Researcher: The target is a bacterial ribbon-helix-helix protein, a CopG domain-containing protein.

Target sequence: MEAVGLLRKIAQELQLTEEDLIRQGLRAFLEQRIRELRAEWIEITGRYGVAGVEEMEARYREGTLKEADTWRDLQRLDRLEYQIEQLQRLLETLS

Starting nanobody, numbered sequentially along the chain: EVQLVESGGGVVQPGGSLRLSCAASGFTVSKASMSWVRQAPGKGPEWVSSILGNTGLTLYADSVKGRFTISRDNSKNTLYLQMNSLRPEDTALYYCAKEKRRPLDLDYSSQGTLVTVSS

Here is the predicted structure of the unmutated complex.
Amino acid sequence: MEAVGLLRKIAQELQLTEEDLIRQGLRAFLEQRIRELRAEWIEITGRYGVAGVEEMEARYREGTLKEADTWRDLQRLDRLEYQIEQLQRLLETLS
Amino acid sequence: EVQLVESGGGVVQPGGSLRLSCAASGFTVSKASMSWVRQAPGKGPEWVSSILGNTGLTLYADSVKGRFTISRDNSKNTLYLQMNSLRPEDTALYYCAKEKRRPLDLDYSSQGTLVTVSS
């Protein structure tokens, strides 16, 4: 079954317009992705007691964290902040 | 497909300088976290430096801090490692690596470029 046909069938069964189903589905998908990424972000920031990449970098300048021991987590945190921001921008386009 | 090709290695005297290059294809260097890793003869891999994709923050191992500088050139899609004040213990095969999408790991290039520091 092609995606258009499936969309129409589901919209009919749920008593939604196809446009409403698309908007609600995309919003739900983006919100779920943001929640998943934020959960990982919270796990990493909690491990170091920091509010994000900027504060973690400040800990390197202060000497309270060693780059060699933590760079993989900072790299991941950097990616997470970017991905969350990008998904939030996409969510904003669903007015 | 991701490809990384290192170059710029060679033989240099202690105190000398070299600039390593890592030409990338299959992705945009400025949008990914990139690292340099080295492996000295008879030893395991050692992380040297990283530049973060989103923030551009640079990180260095203590053994190279102040002597090495990581950078990238968007127009050439190329990562660099400027190595100054080289020491015999910097002798190693140097690899560039792109972060893996999964956390805690790197995609290594298999080639590497050899740096030999000797008098």

Modeller: All structures and changes in binding discussed here are computed predictions, not measurements.

Researcher: Binder N54 lies against target D78 and Y82, with a backbone hydrogen bond to D78. What does N54D do?

Modeller: It gives a far poorer predicted binder, with no reliable placement on the target. The substitution puts a negative charge beside D78, so repulsion is the likely cause. The starting design remains the incumbent.

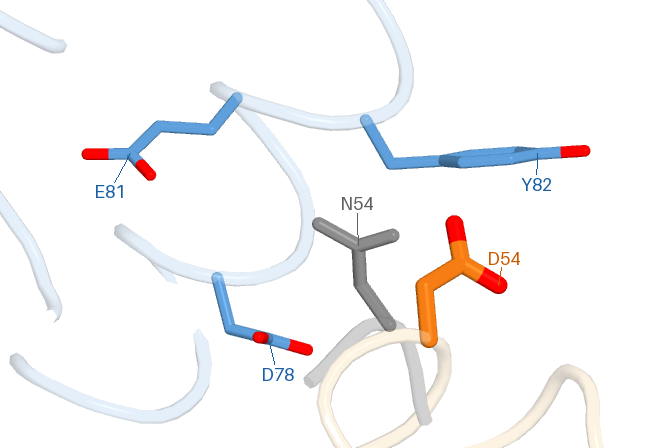
N54D is overlaid on the earlier pose near target D78, E81 and Y82, with the old side chain gray, the new one orange and target residues blue. Only one of the repeated predictions is pictured each time, with dashes for its possible hydrogen bonds; the description keeps to bonds found in a majority of the models.

Researcher: What about S33Q/N54S, which changes the same asparagine along with binder S33, a neighbor of target Q75?

Modeller: The modelled interaction gets much weaker, and the variant is dropped. Its pose is uncertain. Serine may lose asparagine's fit against D78 and Y82, or glutamine may crowd Q75, but the effects can't be separated.

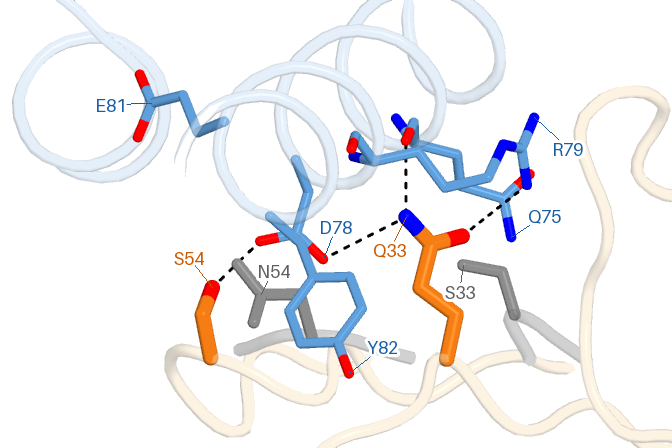
S33Q/N54S is shown with target Q75, D78 and Y82.

Researcher: Binder P103 and L104 have no lasting contact with the target. How does P103S/L104F fare?

Modeller: The modelled interface is about as good as before. F104 reaches target R76, and binder D105 gains a salt bridge to target R72, but these additions bring no clear benefit. The incumbent stays.

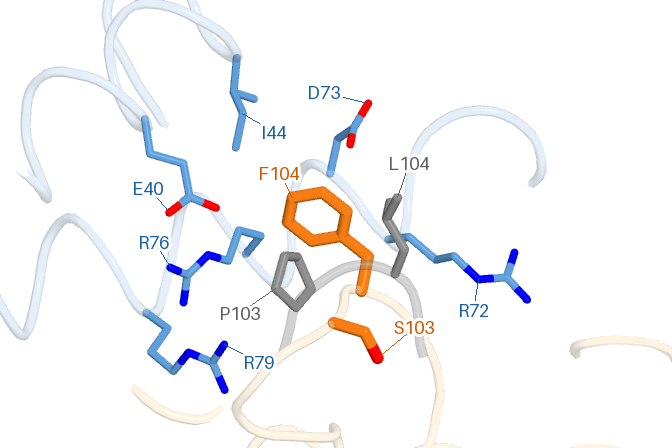
P103S/L104F is shown with target R72, D73 and R76.

Researcher: In L57H/L106I, the binder's L57 starts against the target's E57, while L106 has no regular partner. What happens?

Modeller: Predicted binding is essentially unchanged, so neither substitution is kept. H57 touches target E54 and E57 and hydrogen-bonds to E54, while binder S50 gains a hydrogen bond to target Q75. The new bonds may only repay the cost of taking polar groups out of water.

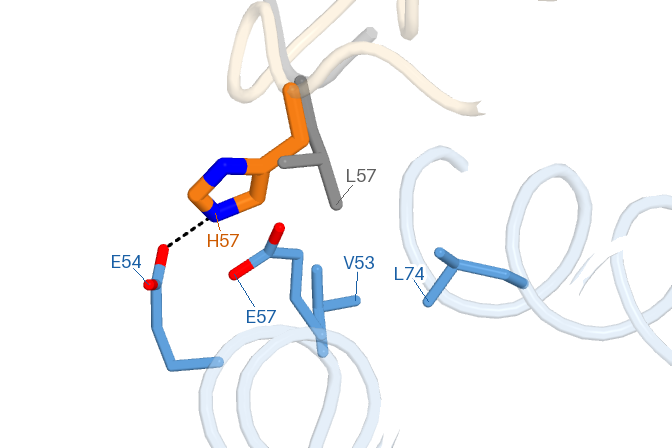
L57H is shown with target V53, E54, E57 and L74.

Researcher: And T58V/P103E? Binder T58 only grazes target E67, and P103 has no settled contact.

Modeller: This is neither a better nor a poorer predicted binder, and the incumbent stands. Neither new residue engages the target consistently, which probably explains the indifference.

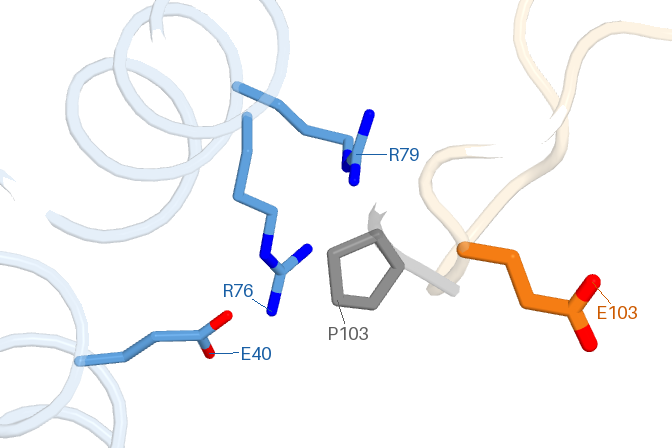
P103E is shown with target E40, R76 and R79.

Researcher: P103S/L104Q returns to the two unengaged binder loop residues. What is the result?

Modeller: The modelled interface improves, making this the incumbent. Q104 lies against target R72 and R76 and hydrogen-bonds to D73, while S103 stays unengaged. The same serine brought no gain alongside F104, which points to glutamine. Its amide probably suits this charged patch because it can donate a hydrogen bond that phenylalanine cannot.

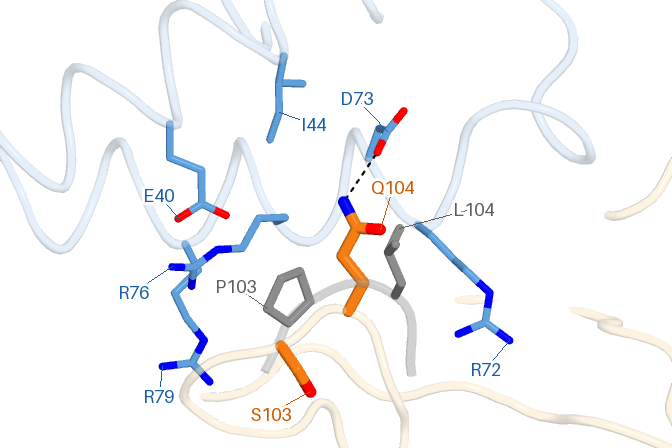
P103S/L104Q is shown with target R72, D73 and R76.

Researcher: How about S35K/N54E/L57K? Binder S35 skims target W71 and Q75, N54 meets target D78 and Y82, and L57 rests on target E57.

Modeller: The modelled interface deteriorates sharply, leaving no trustworthy pose, and the variant is discarded. As with N54D, an acid beside D78 is a plausible culprit, though either lysine could also be hard to accommodate.

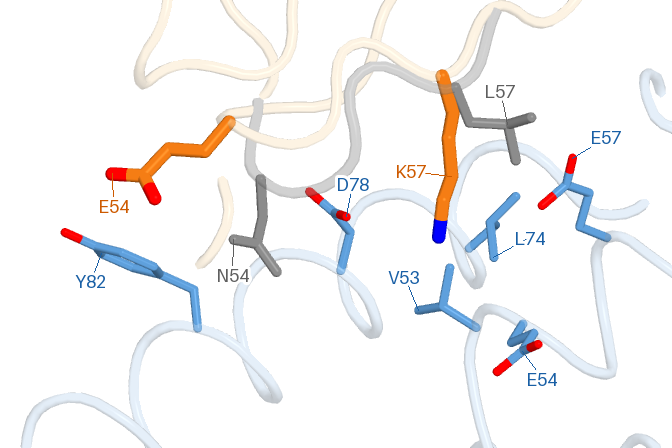
N54E/L57K is overlaid on the earlier pose near target E57, D78 and Y82.

Researcher: Take V29F/L57F/R101E. Binder V29 has no stable contact, L57 touches target E57, and R101 brushes target R76, R79 and Q83.

Modeller: This is a better predicted binder, and all three substitutions carry forward. F57 spreads across target E57, Y60, R61 and L74, and E101 makes a backbone hydrogen bond with R76. F29 remains unengaged. Elsewhere, binder K31 meets target Y82, and binder T55 touches and hydrogen-bonds to target E57. The ring at 57 probably fills more space, and an acid should suit the arginines near 101, but neither effect is isolated.

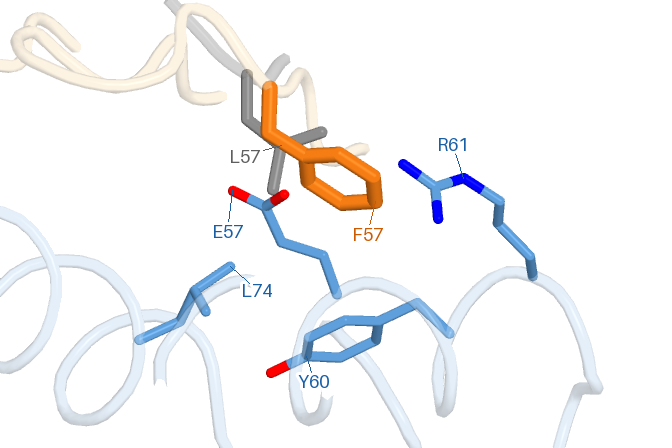
L57F is shown with target E57, Y60, R61 and L74.

Researcher: Binder T55 now bonds to target E57 and has a backbone hydrogen bond with D78, while binder R102 sits near the like-charged target R33. What does T55I/R102Y do?

Modeller: The modelled interaction gets weaker, so the incumbent holds. Y102 hydrogen-bonds to R33. I55 keeps the backbone bond and touches target V53 and E57, but its side chain cannot hydrogen-bond. Losing threonine's hydroxyl may outweigh any relief of repulsion at 102.

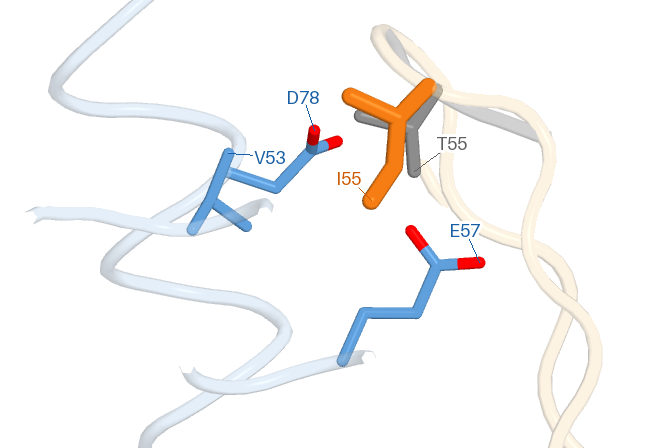
T55I is shown with target V53, E57 and D78.

Researcher: S50H/T55W/L59R also replaces that threonine. Binder S50 lightly touches target W71 and Q75, and L59 nestles among target Y60, E67, W71 and L74. How does it compare?

Modeller: It is a much poorer predicted binder and is set aside. No dependable pose emerges. Arginine would bring charge into a largely hydrophobic patch, and the two bulky rings may not fit, so any of the three could be responsible.

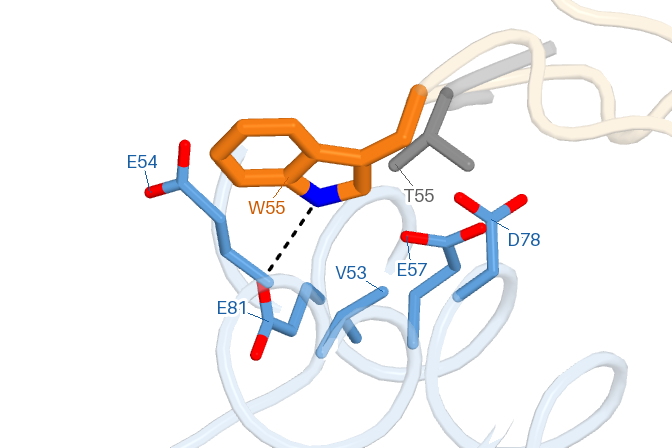
T55W is shown with target V53, E57 and D78.

Researcher: What of K31T/S35H/R102G? Binder K31 leans on target Y82, S35 hardly reaches W71 and Q75, and R102 is still near target R33.

Modeller: The modelled interaction gets stronger, and this becomes the incumbent. T31 keeps Y82 and adds backbone and side-chain hydrogen bonds with target R79. H35 fits against W71 and Q75, hydrogen-bonding to the latter, and G102 grazes target R76. Binder Q104 gains a backbone bond with Q75, although binder S33 and E99 lose touch with Q75 and E101 loses its backbone bond with R76. New bonds, better filling and less repulsion may all contribute.

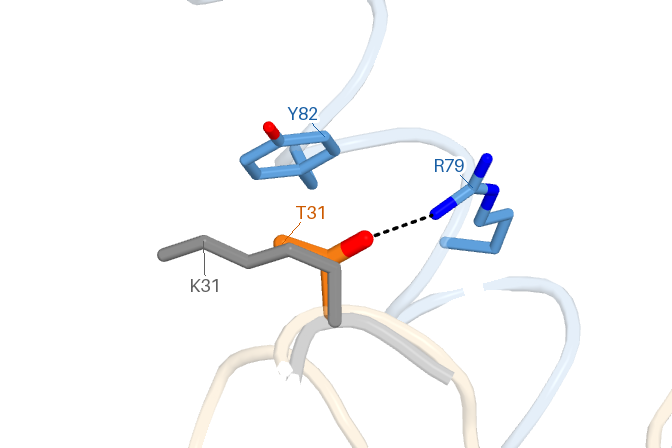
K31T is shown with target R79 and Y82.

Researcher: Binder D105 makes only glancing contact with target Q75. Does D105E change anything?

Modeller: The modelled interaction stays about level, and aspartate is retained. E105 still just skims Q75, and binder D62 is no longer close to the like-charged target E67. The extra side-chain length appears to offer little.

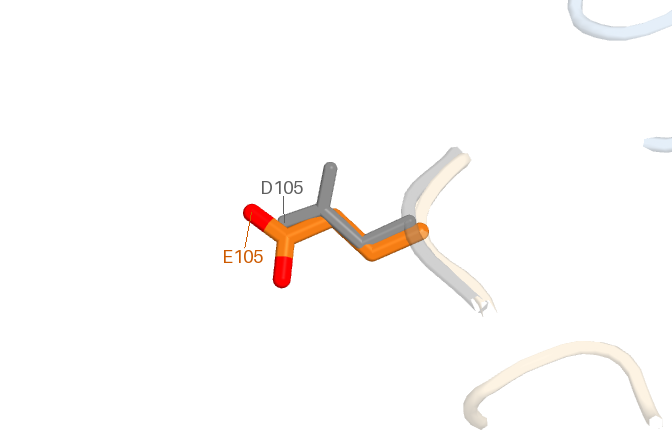
D105E is shown with no target residue close enough to be drawn.

Researcher: Binder L106 now rests against target W71. What does L106I do alone?

Modeller: It yields a better predicted binder and is kept. I106 still touches W71, while binder H35 loses its hydrogen bond to Q75 and T55 loses a contact with target V53. These contacts don't explain the gain. Isoleucine's branching may fit W71 better, which would not have mattered in L57H/L106I, where the position was unengaged.

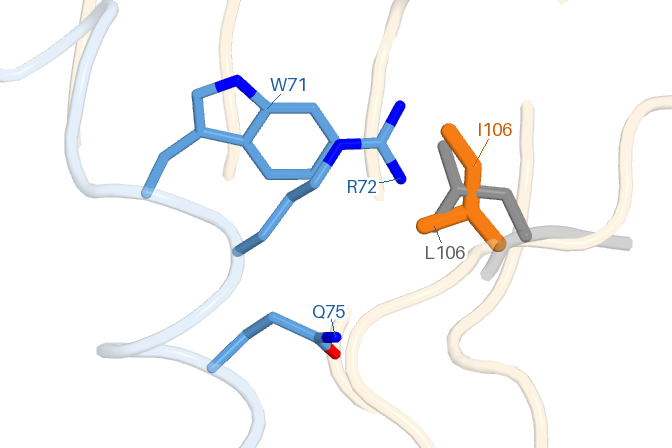
L106I is shown with target W71, R72 and Q75.

Researcher: Consider F57S/E101F/D105S. In the incumbent, F57 covers target E57, Y60 and R61. E101 forms a salt bridge with target R79 and a hydrogen bond with Q83, and D105 pairs with target R72.

Modeller: The modelled interface deteriorates, and nothing is kept. S57 hydrogen-bonds to E57, F101 lies against R79, and S105 has a backbone bond with target Q75. Binder T31 also loses a hydrogen bond to R79, and T55 lets go of E57. The replacements probably cannot make up for the ring at 57 and the salt bridges.

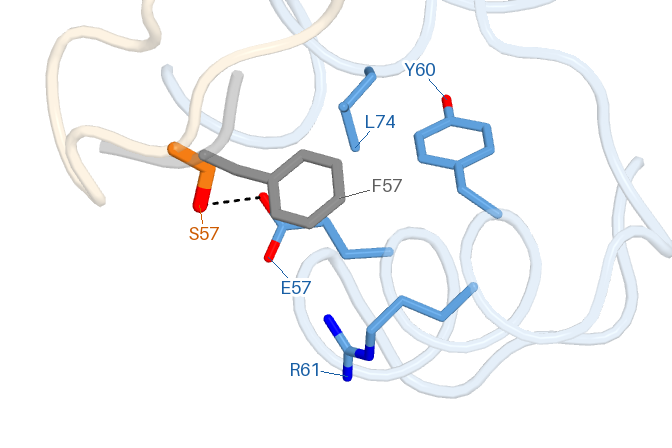
F57S is shown with target E57, Y60, R61 and L74.

Researcher: H35S/F57I/Q104L changes that ring too, along with binder H35, against target W71 and Q75, and Q104, which engages target R72, D73, Q75 and R76. What follows?

Modeller: A poorer predicted binder, leaving the incumbent in place. S35 scarcely reaches its partners, I57 retains only E57, and L104 touches W71 instead of the charged patch. Binder S33 regains Q75, T55 trades E57 for contact with target V53 and D78, and T31 loses a bond to R79. Smaller side chains and the missing amide are both plausible causes.

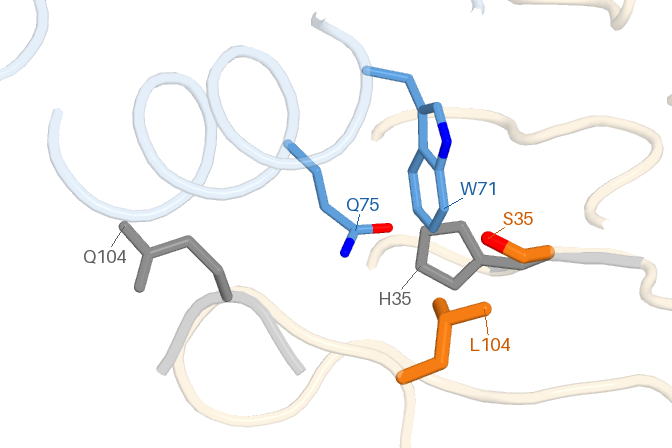
H35S/Q104L is shown near target W71 and Q75, with the old binder overlaid on the new pose.

Researcher: Binder G53 has a backbone hydrogen bond with target D78. What about G53N?

Modeller: The modelled interaction becomes far weaker, so glycine stays. N53 loses that bond and only brushes target D78 and R79, and binder T31 loses a hydrogen bond to R79. This loop probably needs glycine's small size or backbone freedom to approach D78.

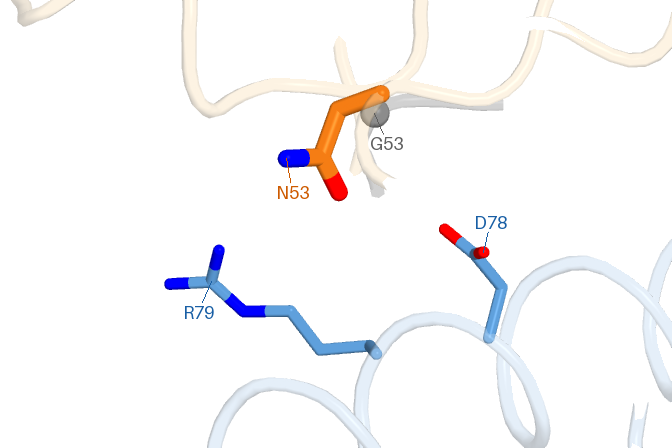
G53N is shown with target D78 and R79.

Researcher: How does F57I/E101R/Q104L fare? It replaces the binder's ring on target E57, Y60 and R61, its acid at R79 and Q83, and its amide at R72, D73, Q75 and R76.

Modeller: The modelled interface deteriorates, and the incumbent is unchanged. Again I57 touches only E57 and L104 meets target W71. R101 has no steady partner, plausibly because R79 repels it. Binder T31 and T55 lose hydrogen bonds to R79 and E57 respectively, and contacts around Q75 rearrange. No single substitution can be blamed.

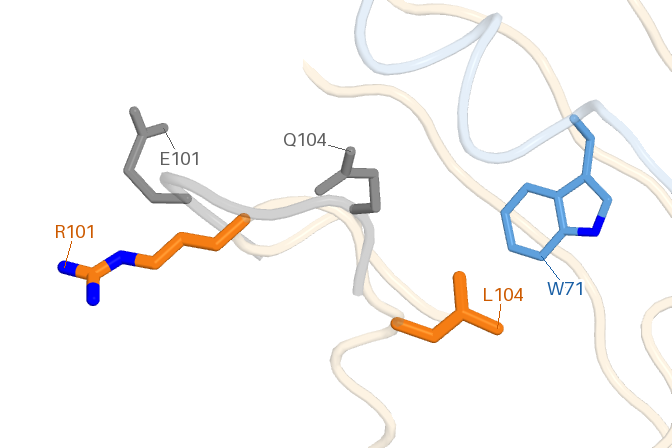
E101R/Q104L is shown with target W71, with the old binder overlaid on the new pose.

Researcher: Binder T31 hydrogen-bonds with target R79 and lies against Y82. What does T31Q do?

Modeller: It makes a comparable predicted binder, so threonine remains. Q31 keeps the backbone bond with R79 and the contact with Y82, but its side-chain hydrogen bond goes to Y82, apparently an even exchange.

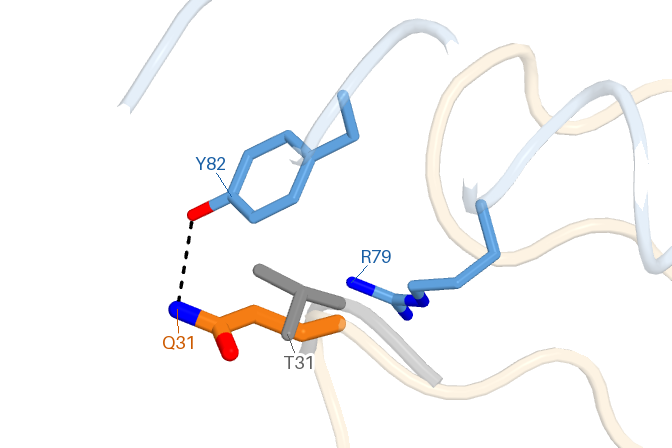
T31Q is shown with target R79 and Y82.

Researcher: Which design is best overall?

Modeller: The incumbent, carrying V29F/K31T/S35H/L57F/R101E/R102G/P103S/L104Q/L106I. It is a far better predicted binder than the start, with a confidently modelled interface.

Its sequence: EVQLVESGGGVVQPGGSLRLSCAASGFTFSTASMHWVRQAPGKGPEWVSSILGNTGFTLYADSVKGRFTISRDNSKNTLYLQMNSLRPEDTALYYCAKEKEGSQDIDYSSQGTLVTVSS

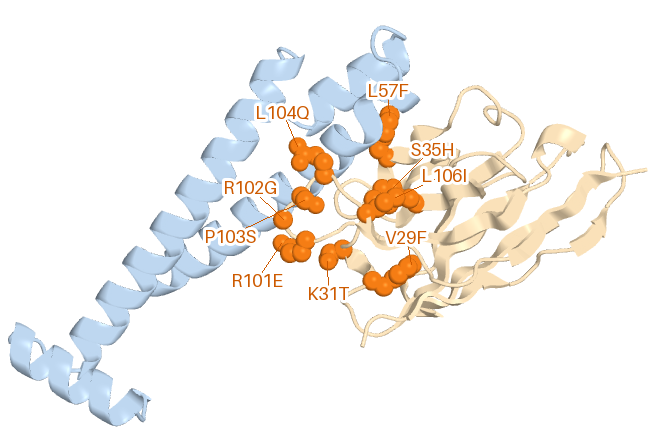
The whole final complex shows the target in pale blue and the binder in pale orange, with side chains that differ from the start as orange spheres.

Researcher: What does this target want from a binder?

Modeller: The predictions favor a close fit to its helices, with chemistry matched patch by patch. Binder G53, N54 and T55 hold target D78 through backbone hydrogen bonds, and the favored side chains are none at 53, a neutral amide at 54 and a hydroxyl at 55.

Around target Y60, W71 and L74, they favor aromatic and aliphatic residues: binder H35, W47, L52, F57, L59 and I106. Nearby, target E67 takes a salt bridge from binder K65 and a backbone bond from binder Y60.

Along the arginine-rich stretch, they favor acids and polar groups: binder E99 and E101 against target R79, D105 against R72, Q104 reaching D73, and threonine or glutamine at 31 beside R79 and Y82.

The clearest things to avoid are an acid at binder 54 and added bulk at 53, each strongly disfavored by a single substitution. The predictions also argue against hydrophobic replacements at 55, smaller residues at 57, charge at 59, and loss of the acid at 101 or the amide at 104, though that evidence comes from combined substitutions.